The target is a type II toxin-antitoxin system HicA family toxin from Prevotella intermedia.

Target sequence: MFAYMWHLCYLCIVDKTKEFFKFMKYNQLYKELRKAGCLLTQHGAEHDEWSNPSTGAKIRIPRHGSHEVKTGLLKKIYKVLLGQ

Starting minibinder sequence: SQPERDQAAFHANVTKIMEAIKKGASLKTILKLIKEMKSQGFPEEMQKVATKMEEAAKKAKSNIELMFALMEIFQ

Predicted structure:
């Protein structure tokens, strides 16, 4: 087992994933959710409900188009909707 | 040594693939990069992992799904 090399690859993947999410705006998030098969299923005052019809999972997401999504919220959204 | 060169080449390929994913390359393009990586002919244990990466890329519906699948393979 090449433990050190696997660790370096893991760190690379984590770092690139963090970079991708660090600058993600809500508009890009909505695009990525649609690509993954998620749907906007309910419109609210400041939040919309997004659903994954494959699993029945649902989460409310702020409607903030051009704003950056905080990494913690982004991770929660992907965990809930996509099982990440 | 050859083992060290194989490890460096494998890591370089993973880095190249993750850069493509981050920059929004199509899943088709990413799959091509993984296939090119496999064509280098790594030692059996590394080649098995590259095959898992290829399977993940074929199954993923988005670059984000693939990112998480790759993270799981290497954790």
């Amino acid at each position: 087992m090449f433990a050190y090399m696997w660790h370096l690859c893991y760190l690379c993947i984590v770092d690139k994933t963090k970079e991708f999410f660090k600058f993600m705006k809500y508009n890009q998030l909505y695009k990525e959710l649609r690509k993954a098969g998620c749907l906007l299923t309910q419109h609210g005052a400041e939040h919309d409900e997004w659903s994954n019809p494959s699993t029945g999972a649902k989460i409310r997401i702020p409607r903030h188009g051009s704003h950056e999504v905080k990494t913690g919220l982004l991770k929660k959204i992907y965990k809930v909707l996509l099982g990440q | 040594s050859q083992p060290e060169r194989d490890q460096a080449a494998f890591h370089a390929n993973v880095t190249k693939i993750m850069e493509a994913i981050k920059k929004g390359a199509s899943l088709k393009t990413i799959l091509k990069l993984i296939k090119e990586m496999k064509s280098q002919g790594f030692p059996e244990e590394m080649q098995k992992v590259a095959t898992k990466m290829e399977e993940a890329a074929k199954k993923a519906k988005s670059n984000i799904e693939l990112m998480f699948a790759l993270m799981e393979i290497f954790q």

Every structure and every effect on binding described here is a computed prediction, not a measurement.

The first variant combines p.Asn63His, p.Ile64Leu and p.Met71His in binder helix 4, and is predicted to bind far better. Position 63, previously without a steady partner, meets target Phe20, and both His63 and Leu64 make backbone hydrogen bonds to target Glu32. His71 only grazes a surface that methionine packed against. The new hydrogen bonds may anchor the helix, though no swap is isolated. This variant becomes the incumbent.

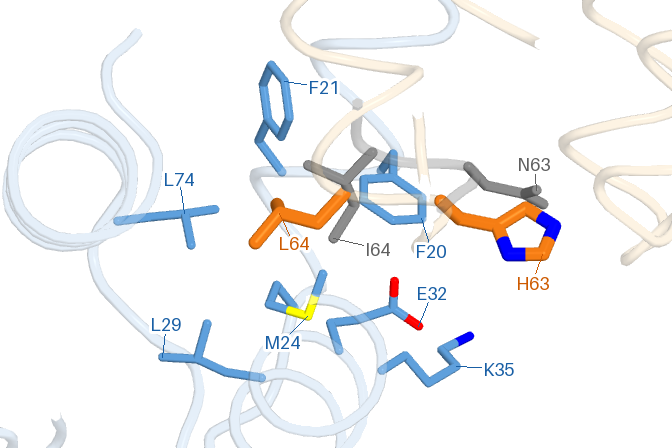
Swaps p.Ile64Leu and p.Asn63His near target Phe20, Glu32 and Leu74, with old side chains gray, new ones orange and target residues blue. Dashes in these pictures mark polar contacts in a single prediction; the discussion ignores those that don't recur across predictions.

Adding p.Pro3Tyr, p.Thr29Ser and p.Ile34Val is predicted to improve binding. In helix 1, Tyr3 rests on target Phe2, whereas proline merely brushed target Met1. The other swaps, in helix 2, have no steady target contact. The binder also shifts, so the gain may reflect reseating as well as aromatic packing. All three swaps are carried forward.

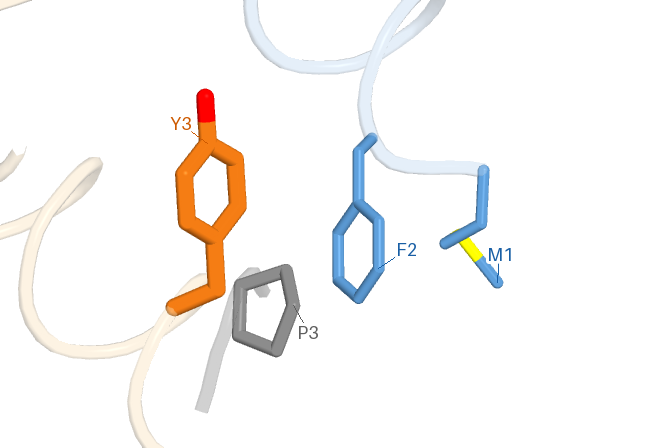
The p.Pro3Tyr swap beside target Met1 and Phe2.

With p.Gln7Met, p.Lys61Ala and p.Glu65Phe, the design scores below the incumbent. Met7 adds target Cys9 to its partners, loop residue Ala61 meets target Ala36, and Phe65 reaches target Tyr78. Binder Lys22, however, loses its salt bridge to target Glu19. Extra hydrophobic contact evidently guarantees nothing.

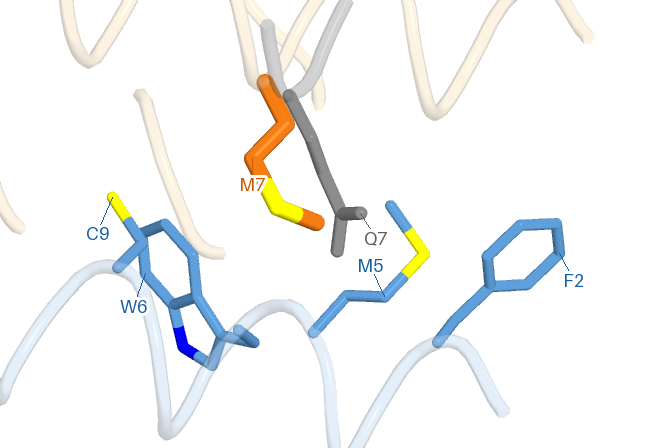
The p.Gln7Met swap with target Phe2, Met5, Trp6 and Cys9.

For p.Phe10Tyr, p.Lys61Met and p.Ser62Ala, the predicted effect is strongly negative, and the binder cannot be placed reliably. In the incumbent, Phe10 lies against target Trp6 and Ser62 against target Glu32. Adding a hydroxyl at the first site or removing one at the second could be costly.

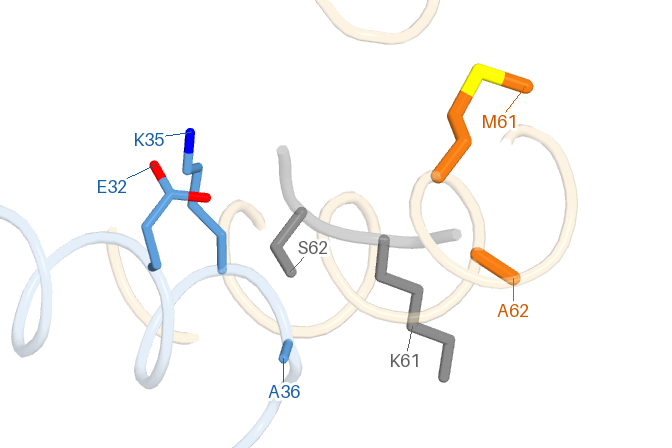
Swaps p.Ser62Ala and p.Lys61Met, laid onto the incumbent's pose, near target Glu32, Lys35 and Ala36.

In helix 1, p.His11Lys, p.Met18Val and p.Lys22Arg leave predicted binding about the same. Positions 11 and 18 both let go of target Ile13, while position 22 trades its salt bridge for packing against target Phe20. Losses and gains may cancel, and the incumbent stays.

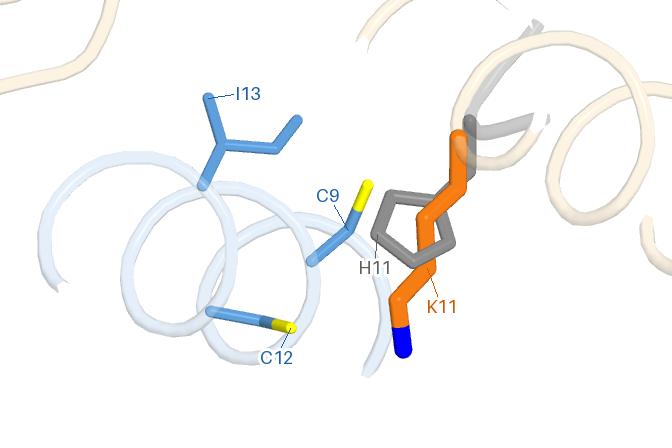
The p.His11Lys swap beside target Cys9, Cys12 and Ile13.

A variant with p.Phe10Glu, p.Lys61Glu and p.Met67Ile is predicted to bind far worse, and its placement is uncertain. Glutamate would put a charge beside target Trp6, and branched isoleucine may fit poorly where flexible Met67 lies across target Thr17, Phe20 and Phe21.

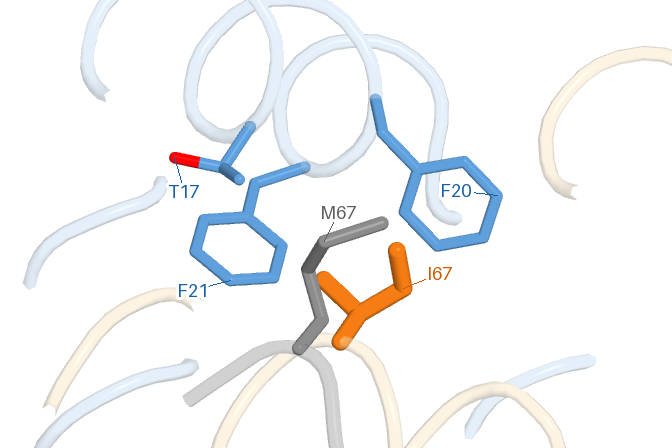
The p.Met67Ile swap among target Thr17, Phe20 and Phe21.

Together, p.His63Asn, p.Glu65Gly and p.Met67Leu are predicted to impair binding severely. No dependable pose emerges. The incumbent's His63 hydrogen-bonds to target Glu32 and Lys35, and its Glu65 leans on target Leu82. Glycine may loosen helix 4 just as the neighbouring swaps reshape its contact face.

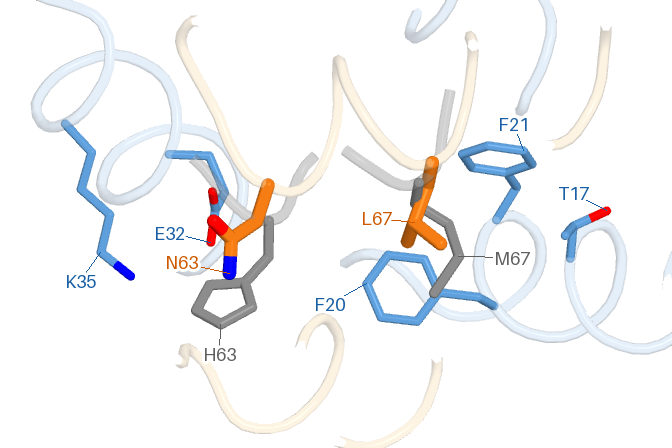
Swaps p.Met67Leu and p.His63Asn with target Thr17, Phe20, Phe21, Glu32 and Lys35.

The combination p.Glu4Leu, p.Glu19Tyr and p.Lys59Leu scores far below the incumbent. Position 4 loses its packing against target Met5, and none of the new side chains steadily engages the target. These small contact changes do not explain so large a drop.

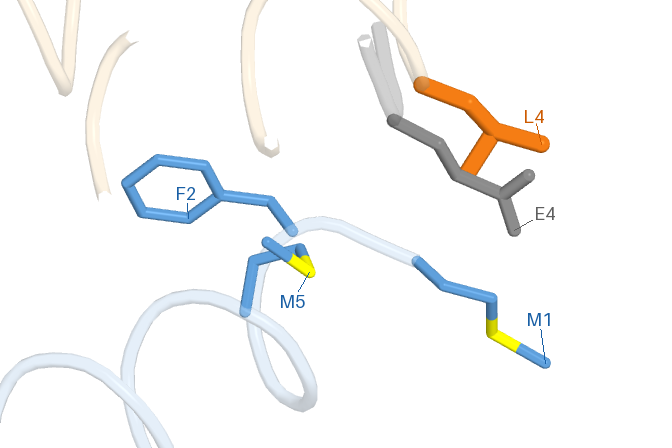
The p.Glu4Leu swap near target Met1, Phe2 and Met5.

Next come p.Val14Thr, p.Glu65Gln and p.Phe68Met, whose predicted effect is strongly negative. Met68 keeps target Phe21 and Tyr78 but loses target Leu74 and Lys75. Gln65 leaves target Leu82, Thr14 picks up target Cys9, and the binder shifts. Methionine may be too slender to replace the ring, though the other swaps could contribute.

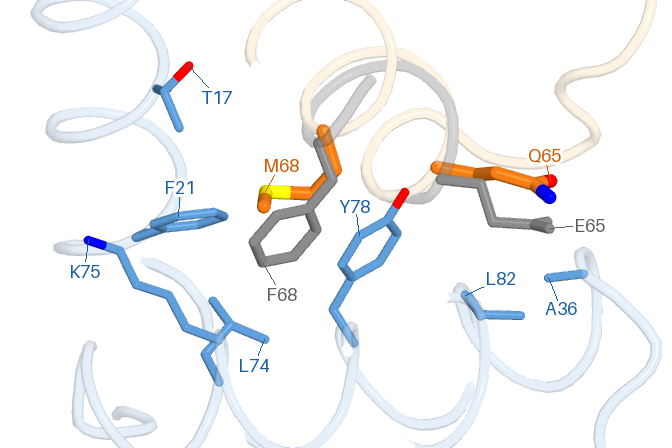
Swaps p.Phe68Met and p.Glu65Gln near target Phe21, Leu74, Lys75, Tyr78 and Leu82.

On its own, p.Phe68Val is predicted to bind far worse, leaving no trustworthy pose. From helix 4, Phe68 spans target Phe21, Leu74, Lys75 and Tyr78. Valine is probably too short to bridge them, and here no accompanying swap clouds the comparison.

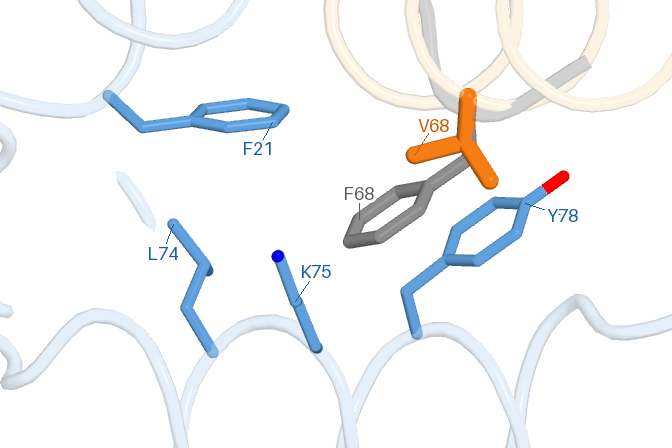
The p.Phe68Val swap among target Phe21, Leu74, Lys75 and Tyr78.

One helical turn along, p.His71Tyr is predicted to impair binding greatly. In the current incumbent, His71 hydrogen-bonds to target Thr17 and nestles against target Lys18 and Phe21. Tyrosine gives these up for target Ile13, suggesting that the smaller polar ring suits this site better.

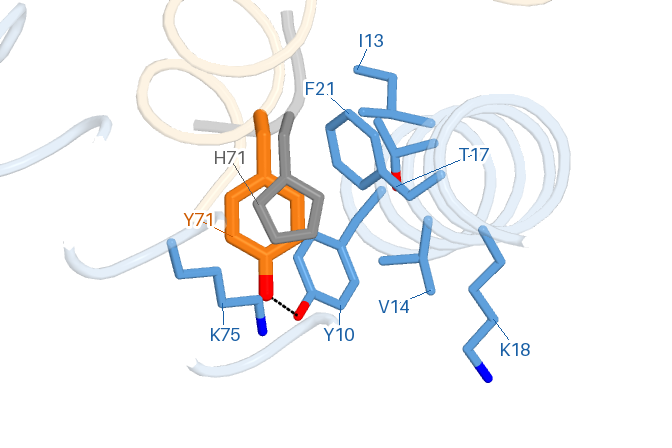
The p.His71Tyr swap near target Ile13, Thr17, Lys18 and Phe21.

The variant carrying p.Phe10Ile, p.Glu45Lys and p.Phe68Tyr scores far below the incumbent. The binder shifts, position 10 moves from target Trp6 to Met5, and Lys45 in helix 3 finds no steady partner. Tyr68 retains only target Tyr78. Its hydroxyl may be unwelcome in this largely nonpolar site, but the swaps cannot be separated.

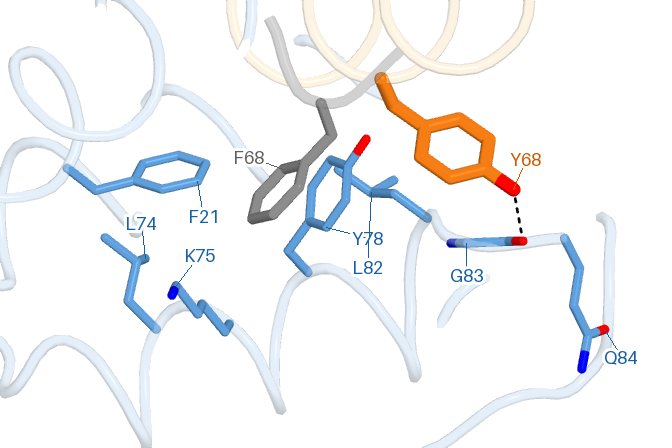
The p.Phe68Tyr swap with target Phe21, Leu74, Lys75 and Tyr78.

For p.Lys22Gly, p.Glu65Tyr and p.Phe74Met, the predicted effect is strongly negative, with no reliable docking arrangement. The swaps remove the lysine that pairs with target Glu19 and the ring that covers target Tyr10 and Ile13, and add bulk near target Leu82. Any of these could matter.

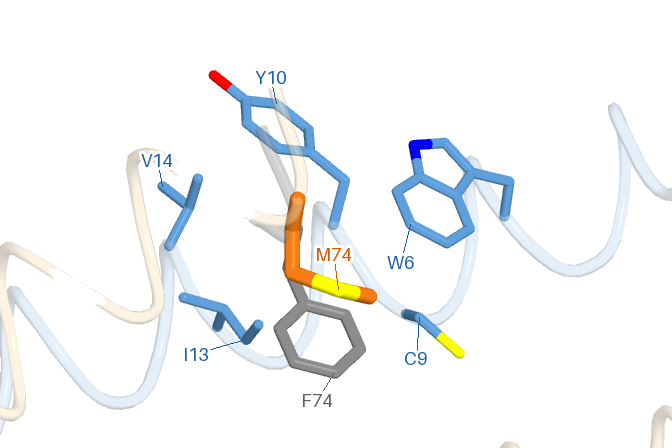
The p.Phe74Met swap near target Trp6, Cys9, Tyr10 and Ile13.

The single swap p.Val14Ala, in helix 1, is predicted to improve binding. Alanine touches target Ile13 just as valine did. Nearby, binder Phe10 gains target Cys9, while binder His11 loses target Ile13. A smaller, helix-friendly residue may let the helices settle together more comfortably. This variant is the new incumbent.

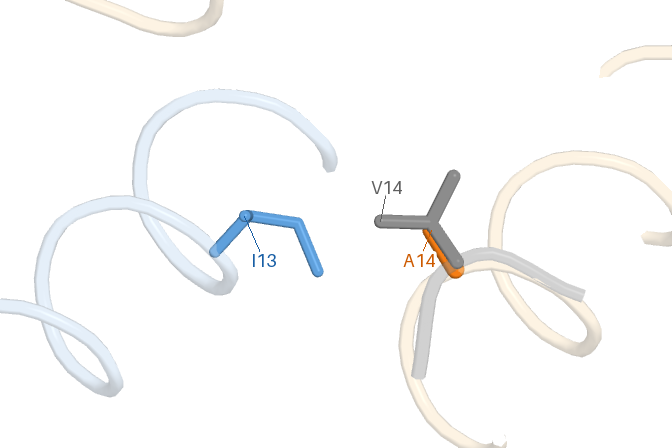
The p.Val14Ala swap facing target Ile13.

With p.Met18Gln, further along helix 1, the design is predicted to bind worse. Methionine lies across target Ile13, Lys16 and Thr17, whereas glutamine meets target Cys12 and Lys16. Binder Glu19 also loses a salt bridge to target Lys16. A polar amide is probably a poorer partner for the target's isoleucine.

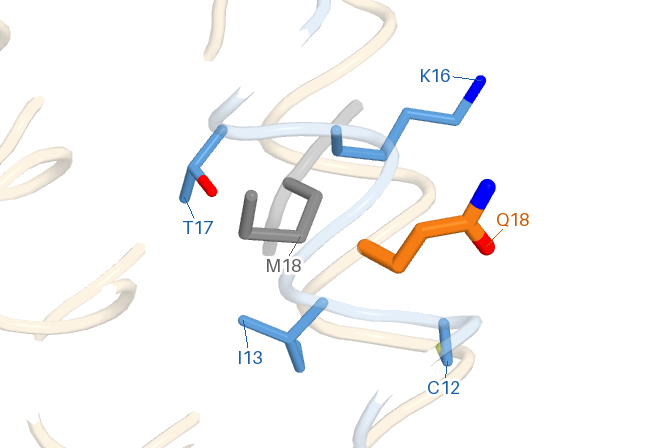
The p.Met18Gln swap with target Cys12, Ile13, Lys16 and Thr17.

In helix 4, p.Leu64Asn, p.Glu65Val and p.Ile73Leu are predicted to impair binding sharply, and the pose becomes uncertain. Asparagine may be a poor substitute for leucine against target Leu74, and valine may weaken the helix. The incumbent's Ile73 only skims target Tyr10.

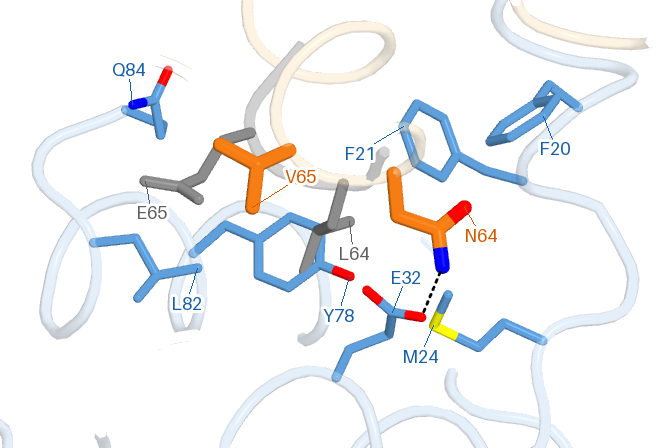
Swaps p.Leu64Asn and p.Glu65Val near target Phe21, Glu32, Tyr78 and Leu82.

Combining p.His11Trp, p.Val49Tyr and p.Gln75Met gives a variant that scores below the incumbent. Trp11 reaches target Ile13, Tyr49 hydrogen-bonds to target Tyr10, and Met75 settles on target Val14. Yet binder Phe10, Ala14 and Met18 all lose contacts, so the added bulk may disturb the existing fit.

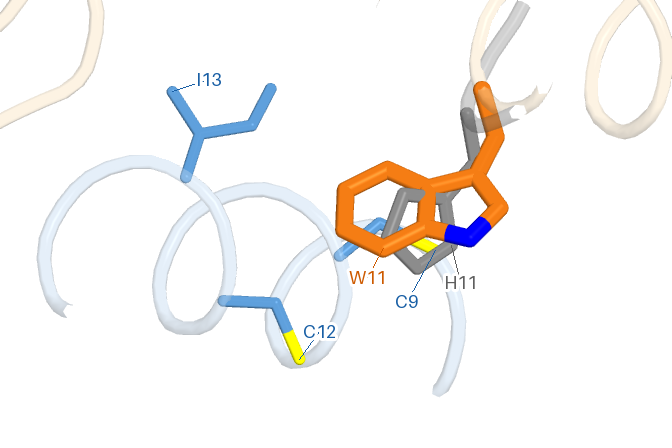
The p.His11Trp swap beside target Cys9, Cys12 and Ile13.

The helix 2 swap p.Ser29Asp leaves predicted binding essentially unchanged. Neither side chain steadily contacts the target, which probably explains why the charge is tolerated. Ser29 is kept.

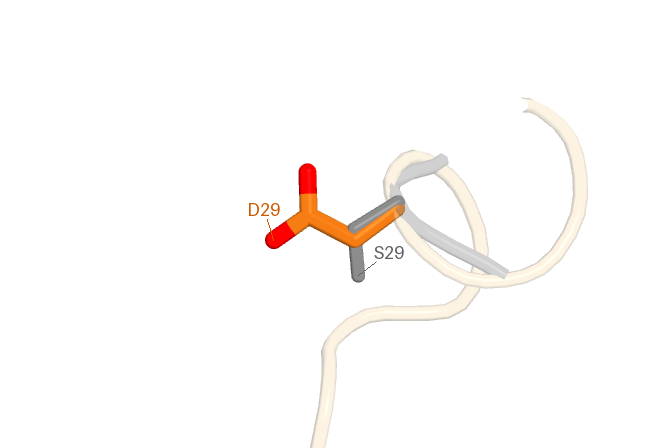
The p.Ser29Asp swap, with no target residue close enough to draw.

The best design overall carries p.Pro3Tyr, p.Val14Ala, p.Thr29Ser, p.Ile34Val, p.Asn63His, p.Ile64Leu and p.Met71His. It is predicted to bind far better than the start, with a confidently modelled interface.

Final sequence: SQYERDQAAFHANATKIMEAIKKGASLKSILKLVKEMKSQGFPEEMQKVATKMEEAAKKAKSHLELMFALHEIFQ

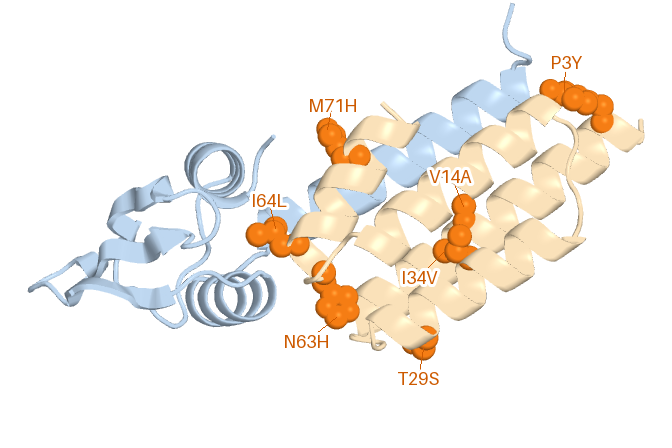
The whole final complex, with the target pale blue, the binder pale orange and side chains that differ from the start as orange spheres.

Against this target, the predictions favor an interface carried by binder helices 1 and 4. The clearest preferences come from single swaps: phenylalanine at 68 to span target Phe21, Leu74, Lys75 and Tyr78; histidine at 71 to hydrogen-bond with target Thr17; and a small residue at 14 and a flexible nonpolar one at 18, both facing target Ile13. Combined swaps suggest, less firmly, keeping His63 and Leu64 at target Glu32, Met67 across target Phe20 and Phe21, and phenylalanines at 10 and 74 against target Trp6 and Tyr10, respectively. The predictions disfavor shrinking position 68, putting tyrosine at 71, making 18 polar, and adding bulk merely to collect contacts.